# Interface variants of a minibinder against a DUF1203 protein

The target was a DUF1203 domain-containing protein from Roseobacteraceae, possibly a single domain of it. Its binding site comprised a helix near the N-terminus, neighbouring loops and the C-terminal end of the chain.

Target sequence: MRYQFEAMPSTVAHWHRKNRLDKLGNRILHVHDGGTYPCRHCLKEAGKKDGALLFSYRLPLPDSVYAQPTAVFLCKGECTGYTGGQSVPEIVGNRFVALRAFRAKGLMDYAMNTLSDGKGVGDEVERILQNNEIAFINVHTALAGCMLCAVRRT

Starting 90-residue minibinder: MYKLYEANLFNVDLDRKEKAYDRLEEEARSGAIIPVWEFESFDEAMKVINSMGEKLGNADLTVSQDGNVYRAELYSERSGQRLAYLIIED

Folding the sequences together gives this model.
Amino acid sequence: MRYQFEAMPSTVAHWHRKNRLDKLGNRILHVHDGGTYPCRHCLKEAGKKDGALLFSYRLPLPDSVYAQPTAVFLCKGECTGYTGGQSVPEIVGNRFVALRAFRAKGLMDYAMNTLSDGKGVGDEVERILQNNEIAFINVHTALAGCMLCAVRRT
Amino acid sequence: MYKLYEANLFNVDLDRKEKAYDRLEEEARSGAIIPVWEFESFDEAMKVINSMGEKLGNADLTVSQDGNVYRAELYSERSGQRLAYLIIED
Repeated sequence: MRYQFEAMPSTVAHWHRKNRLDKLGNRILHVHDGGTYPCRHCLKEAGKKDGALLFSYRLPLPDSVYAQPTAVFLCKGECTGYTGGQSVPEIVGNRFVALRAFRAKGLMDYAMNTLSDGKGVGDEVERILQNNEIAFINVHTALAGCMLCAVRRT
Repeated sequence: MYKLYEANLFNVDLDRKEKAYDRLEEEARSGAIIPVWEFESFDEAMKVINSMGEKLGNADLTVSQDGNVYRAELYSERSGQRLAYLIIED
């Protein structure tokens, strides 16, 4: 089957680089301490040179009681939007993750949820998406629960 | 109201590009994705797309319309990025 990892849209990334408040009214924070952070636009560990922005965001996926924003990092400097398709994004591969499976309209299918090592996430994505009732997967860091990206069939 | 949707179609070959737009439109209509932005006018939506084209190094823009659905594409030869947009008027 065919699927792809999906990142923050480029227009959303551009907008947050130009604004002081996120779409929820929170002050966008600039972190510039020499570290790297998991960017939700390019899906790479980034921010060493120019820092990273931190704000509240959710991907443009169906509204439901499960559709909650989480804190996300974004490169302060320009970056290219993720284009790797089925390749495991760097920020996913570097972490232990939770895969949260959702039916159409954004309702969670609890039985399909799983935890995975990020490098091996493709096997779990394929297993979950073999169930045709599943419309998308949100990938979260296992401990903090921050959303990294989504996965959908193409 | 003009609802704007975005997808990144990097390295999608020409034979599959129309199917990718058809799928994006089907997902938008079914609610499988929601608008990234909503605008009162088509011109406001195009300003956002044009601004992104400038950020990509004056990316090539193509626009077509079929009924209340507009398909817009930004292609950057420099980076190889292909950003697909649907604008749906409702």

All structures and binding outcomes were computed, and none was measured in an assay. Each design was made from, and compared with, the incumbent, the best design up to that point. Residues belong to the binder unless marked as the target's.

## p.Phe10Arg + p.Asp13Pro

These two loop edits gave a predicted gain and were carried forward. Phe10 had rested against target Thr83, whereas Arg10 only grazed target Thr80 and Thr83, and Asn8 now packed against the latter. Position 13 had no stable contact before or after. Arginine may have suited the polar surroundings, or proline may have stiffened the loop, but their effects were not separated.

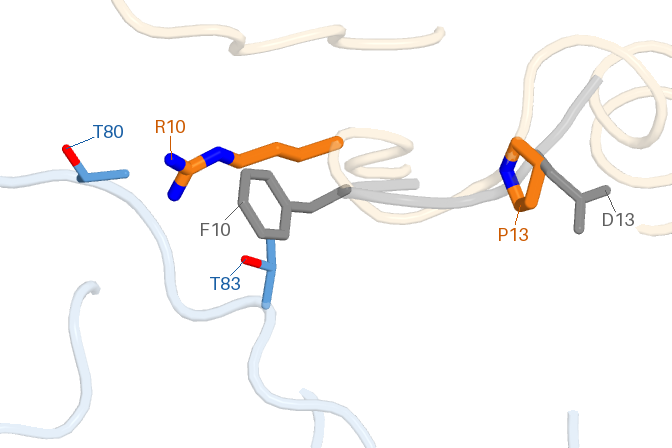
The p.Phe10Arg + p.Asp13Pro edits near target Thr80 and Thr83, with old side chains gray, new ones orange and target residues blue. Each close-up shows one of several predicted models, with close polar atoms joined by dashes; the discussion ignores those that don't recur across predictions.

## p.Glu6Arg + p.Val36Ile

With these two strand edits, computed binding went down sharply, and the incumbent stayed. Glu6 had packed against target Pro9 and Ser10 and hydrogen-bonded to the backbone of target Ser10 and Thr11, plus the Thr11 hydroxyl. Val36 had touched target Pro9. The variant could not be placed reliably. A carboxylate suits the exposed backbone amides at the start of a helix, an acceptor role that arginine probably could not fill, although Ile36 may also have contributed.

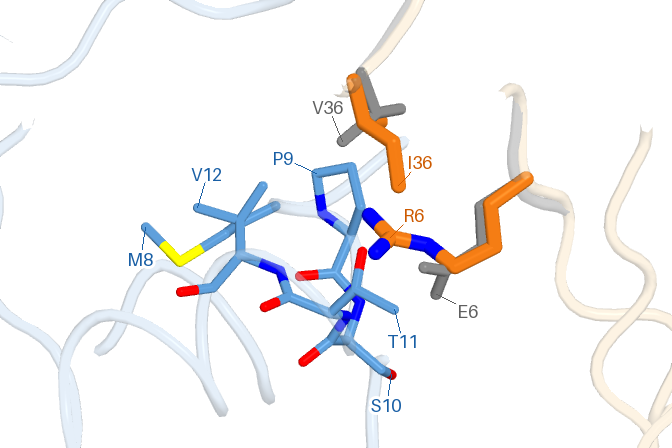
The p.Glu6Arg + p.Val36Ile variant laid onto the earlier pose, beside target Met8 to Val12.

## p.Ile34Phe + p.Lys55His

The design with Phe34 and His55 ranked about level and was not kept. In its loop, Phe34 retained isoleucine's packing against target Pro60 and Leu61 and also reached target Pro62. On helix 2, His55 replaced a salt bridge to target Glu78 with a hydrogen bond. Arg23 lost its bond to the backbone of target Arg153. The changes may have been individually neutral or may have cancelled out.

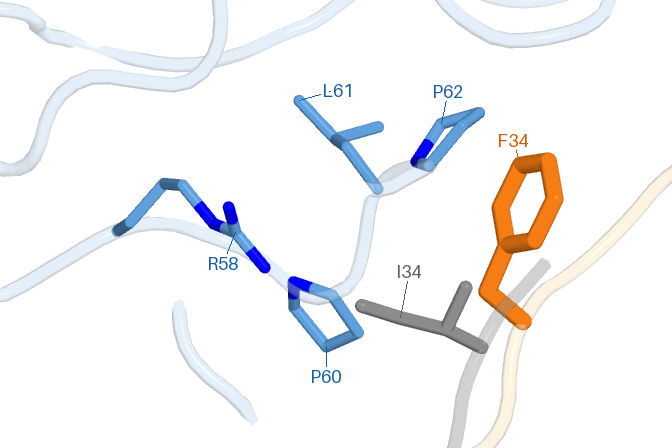
The p.Ile34Phe edit beside target Arg58, Pro60, Leu61 and Pro62.

## p.Asn11Asp + p.Val48Ile

Asp11 with Ile48 ranked higher, making this design the incumbent. Asp11 kept asparagine's hydrogen bond to the side chain of target Thr83 but not the one to its backbone. Ile48, on helix 2, sat against target Thr11 as valine had. Its extra carbon may have improved the fit, but the contacts did not clearly explain the gain.

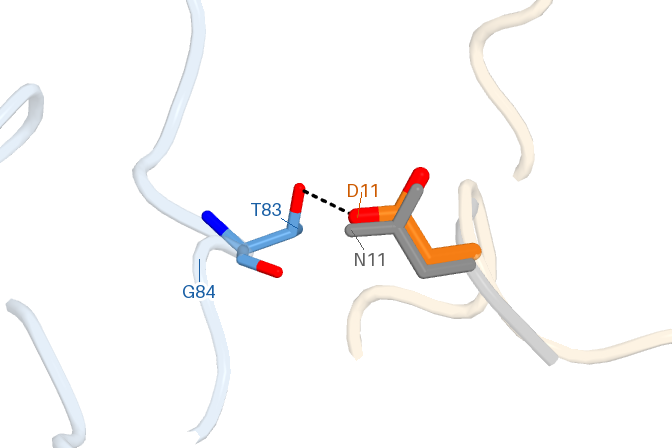
The p.Asn11Asp edit near target Thr83 and Gly84.

## p.Asp11Asn + p.Ala32Leu + p.Ile34Ser + p.Trp37Asp

The four edits produced a large predicted loss and were dropped. Trp37, on strand 2, had hydrogen-bonded to target Thr11 and covered target Thr11, Val12, Trp15 and Lys23; Asp37 offered only a salt bridge to that lysine. Ser34 kept the backbone pairing with target Pro60 but traded packing against target Leu61 for a hydrogen bond. Leu32 reached target Ala104, and Asn11 bonded to the backbone of target Thr83. The lost nonpolar contact probably outweighed these additions.

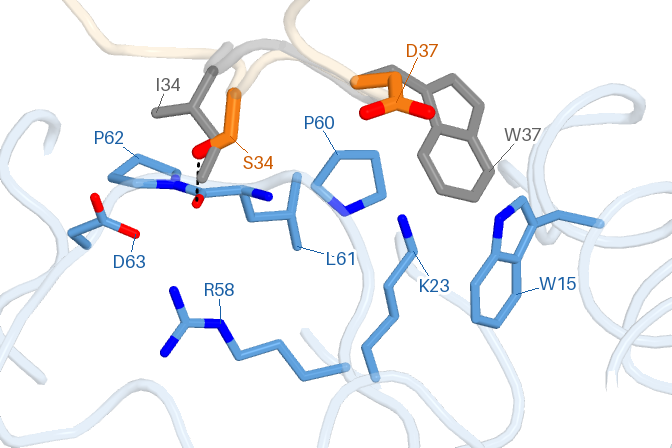
The p.Ile34Ser + p.Trp37Asp edits with target Trp15, Lys23, Pro60 and Leu61.

## p.Arg10Val + p.Arg23Gln

With both arginines replaced, the design ranked far worse and was set aside. Arg23, on helix 1, had bonded to the backbone of target Arg153 and packed against target Thr154, despite lying near the like charge of target Arg152. Gln23 made no lasting contact. Val10 touched target Thr83, but the hydrogen bonds to it from positions 10 and 11 disappeared. Either region could account for the loss.

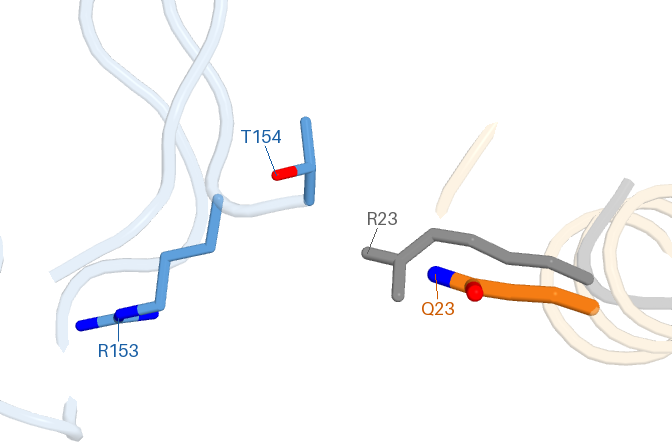
The p.Arg23Gln edit beside target Arg153 and Thr154.

## p.Ile33Ala + p.Val36Leu

The Ala33 and Leu36 design was expected to be a much weaker binder and was not retained. Ile33 had only brushed the target, and Ala33 had no steady contact. Leu36 still met target Pro9 but exchanged target Pro60 for Val12. The Ile34 backbone pairing with target Pro60 vanished, as did the Trp37 hydrogen bond and Ile48 packing at target Thr11. This suggested that the longer leucine displaced its neighbours, although it was not tested alone.

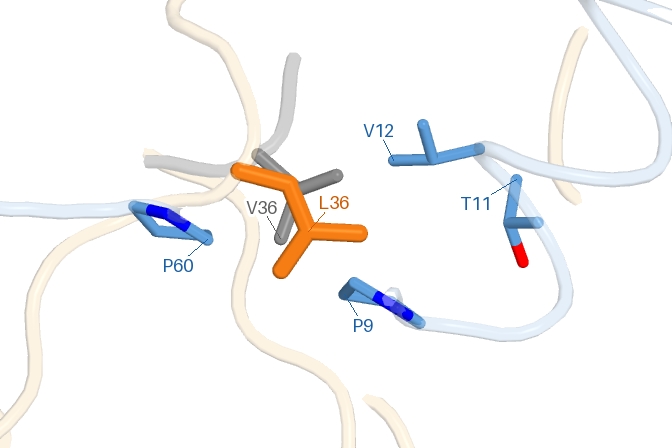
The p.Val36Leu edit among target Pro9, Thr11, Val12 and Pro60.

## p.Asn8Gln + p.Ser30Ala + p.Trp37Asp + p.Tyr85Phe

Computed binding fell steeply with these four edits, and none was kept. Asp37 scarcely reached target Lys23 and lost tryptophan's other contacts. Position 8 moved from target Thr83 to target Glu6. Phe85 preserved tyrosine's packing against target Thr11, and position 30 remained off the interface. Removal of the indole ring was the likeliest cause.

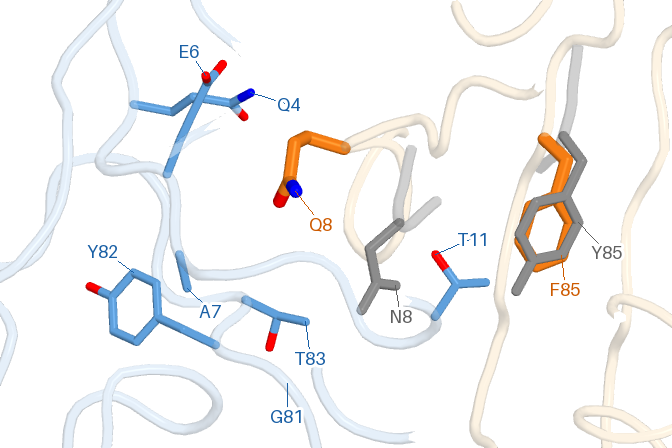
The p.Asn8Gln + p.Tyr85Phe edits with target Glu6, Thr11 and Thr83.

## p.Trp37Asp + p.Ser51Arg

Asp37 paired with Arg51 ranked lower, leaving the incumbent in place. Asp37 only skimmed target Trp15 and Lys23. Ser51, on helix 2, had hydrogen-bonded to target His14 and Lys18, whereas Arg51 leaned on the histidine and brought positive charge near the lysine. Both edits plausibly carried a cost. The loss was smaller than in the earlier Asp37 designs, suggesting that the accompanying edits also mattered.

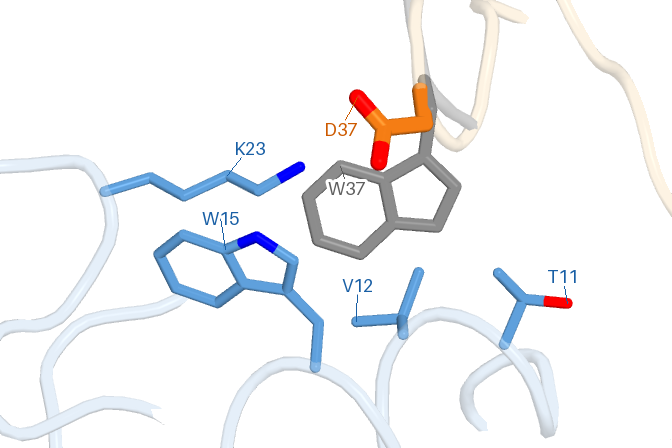
The p.Trp37Asp edit facing target Thr11, Val12, Trp15 and Lys23.

## p.Glu6Asn + p.Ile33Trp + p.Val36Trp + p.Met52Ser

This combination ranked far lower and was discarded. No dependable binding pose emerged. In the incumbent, Glu6 had bonded to the start of the target helix, Val36 had fitted against target Pro9 and Pro60, and Met52 had covered target Ser10, Thr11 and His14; Ile33 was peripheral. Shortening two central side chains while adding two bulky rings probably spoiled the fit.

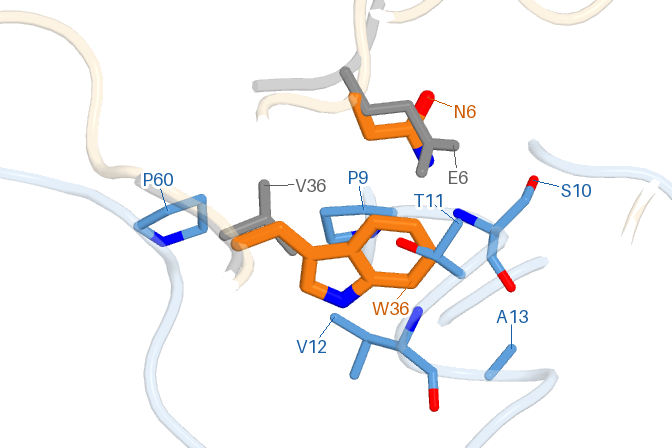
The p.Glu6Asn + p.Val36Trp edits laid onto the earlier pose, near target Pro9 to Ala13 and Pro60.

## p.Asp11Thr + p.Met52Glu

A large predicted loss followed the introduction of Thr11 and Glu52 into the binder, so the incumbent stood. Asp11 had bonded to target Thr83, and Met52 had lain against the target helix. The new pose was uncertain. Placing a carboxylate where methionine packed would likely incur a desolvation cost, although the loop edit could not be excluded.

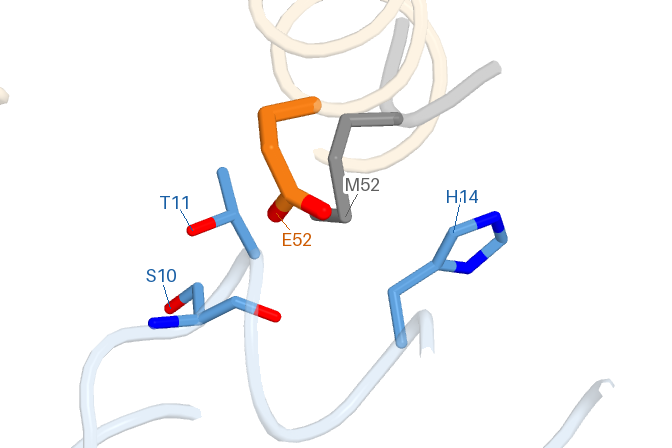
The p.Met52Glu edit with target Ser10, Thr11 and His14.

## p.Ile48Tyr + p.Ser51Gln

These two helix 2 edits sent computed binding far down and were not adopted. Ile48 had packed against target Thr11, and Ser51 had bonded to target His14 and Lys18. The variant had no trustworthy pose, perhaps because the larger side chains found too little room between the binder and target helices.

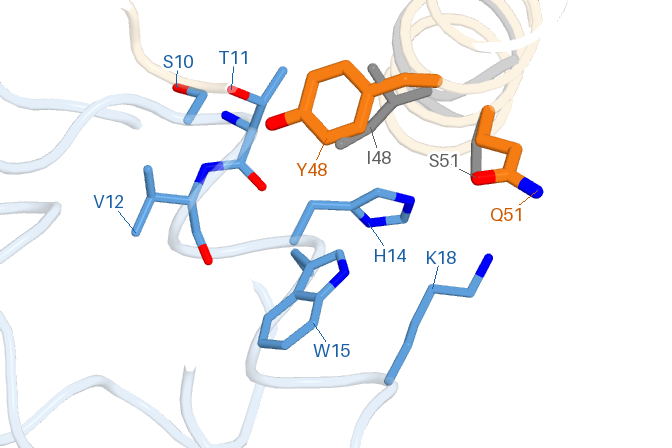
The p.Ile48Tyr + p.Ser51Gln variant laid onto the earlier pose, near target Thr11, His14, Trp15 and Lys18.

## p.Glu6Asn + p.Arg10Gln

The design carrying Asn6 and Gln10 ranked much worse and was dropped. Its position on the target was unresolved. Asparagine, shorter and uncharged, probably could not reproduce the Glu6 bonds to target Ser10 and Thr11. Arg10, which had bonded to target Thr83, changed too, so the cause was not isolated.

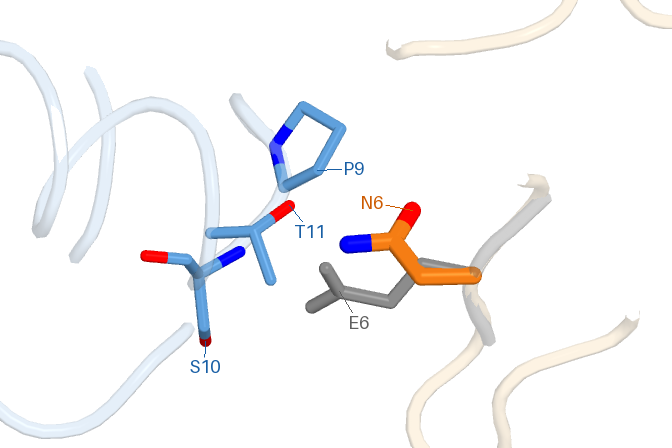
The p.Glu6Asn edit laid onto the earlier pose, beside target Pro9, Ser10 and Thr11.

## p.Asp11Gln + p.Ile48Leu + p.Lys55Arg + p.Leu83Tyr

This design was expected to be a stronger binder and became the incumbent. On strand 5, Tyr83 kept leucine's packing against target Ser10 and added a hydrogen bond to it. Arg55 preserved the contact with target His14 and the salt bridge to target Glu78, while Leu48 stayed against target Thr11. Gln11 packed against target Thr83 instead of bonding to it. The tyrosine hydroxyl or the broader arginine head group may have helped, but the gain belonged to the set.

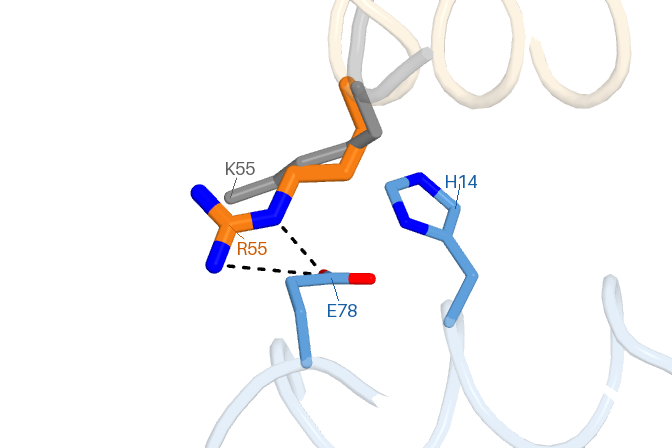
The p.Lys55Arg edit beside target His14 and Glu78.

## p.Ala32Met + p.Trp37Tyr

Met32 with Tyr37 brought a large predicted loss, and neither was kept. Like alanine, Met32 hardly reached target Leu61 and Pro62. Tyr37 packed against the same residues as tryptophan but lacked its hydrogen bond to target Thr11. New contacts from Gln11 to the target Thr83 backbone and from Ser51 to target His14 did not compensate. The indole's size and NH group may therefore have mattered beyond aromatic packing alone.

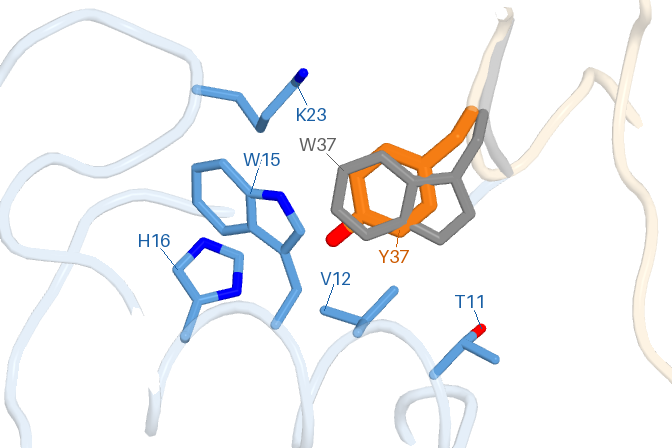
The p.Trp37Tyr edit among target Thr11, Val12, Trp15 and Lys23.

## The best design and what the target favored

The best design carried p.Phe10Arg + p.Asn11Gln + p.Asp13Pro + p.Val48Leu + p.Lys55Arg + p.Leu83Tyr. It ranked far higher than the start, and its interface was predicted with confidence.

Final sequence: MYKLYEANLRQVPLDRKEKAYDRLEEEARSGAIIPVWEFESFDEAMKLINSMGERLGNADLTVSQDGNVYRAELYSERSGQRYAYLIIED

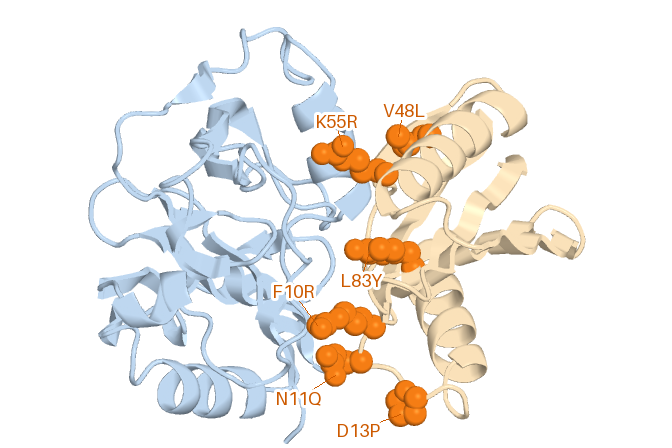
The final complex, with the target pale blue, the binder pale orange and side chains that differ from the start as orange spheres.

The predictions favored a close fit around the target helix, although edits always came in groups and individual preferences remain inferences. Glu6 supplied a carboxylate for target Ser10 and Thr11, and Trp37 a large ring that also donated a hydrogen bond. Around them, the favored designs had a compact Val36, isoleucine or leucine at 48, a small polar Ser51, a nonpolar Met52 and, in the best design, Tyr83.

At the edges, the predictions favored a hydrophobic residue at 34 against target Pro60 and Leu61, Arg23 reaching the target's C-terminus, a basic or hydrogen-bonding residue at 55 facing target Glu78, and polar residues at 10 and 11 near target Thr80 and Thr83. They disfavored designs that replaced Glu6, Arg23 or Trp37, added bulk at 36 or 51, put tyrosine at 48, or made position 52 small or acidic.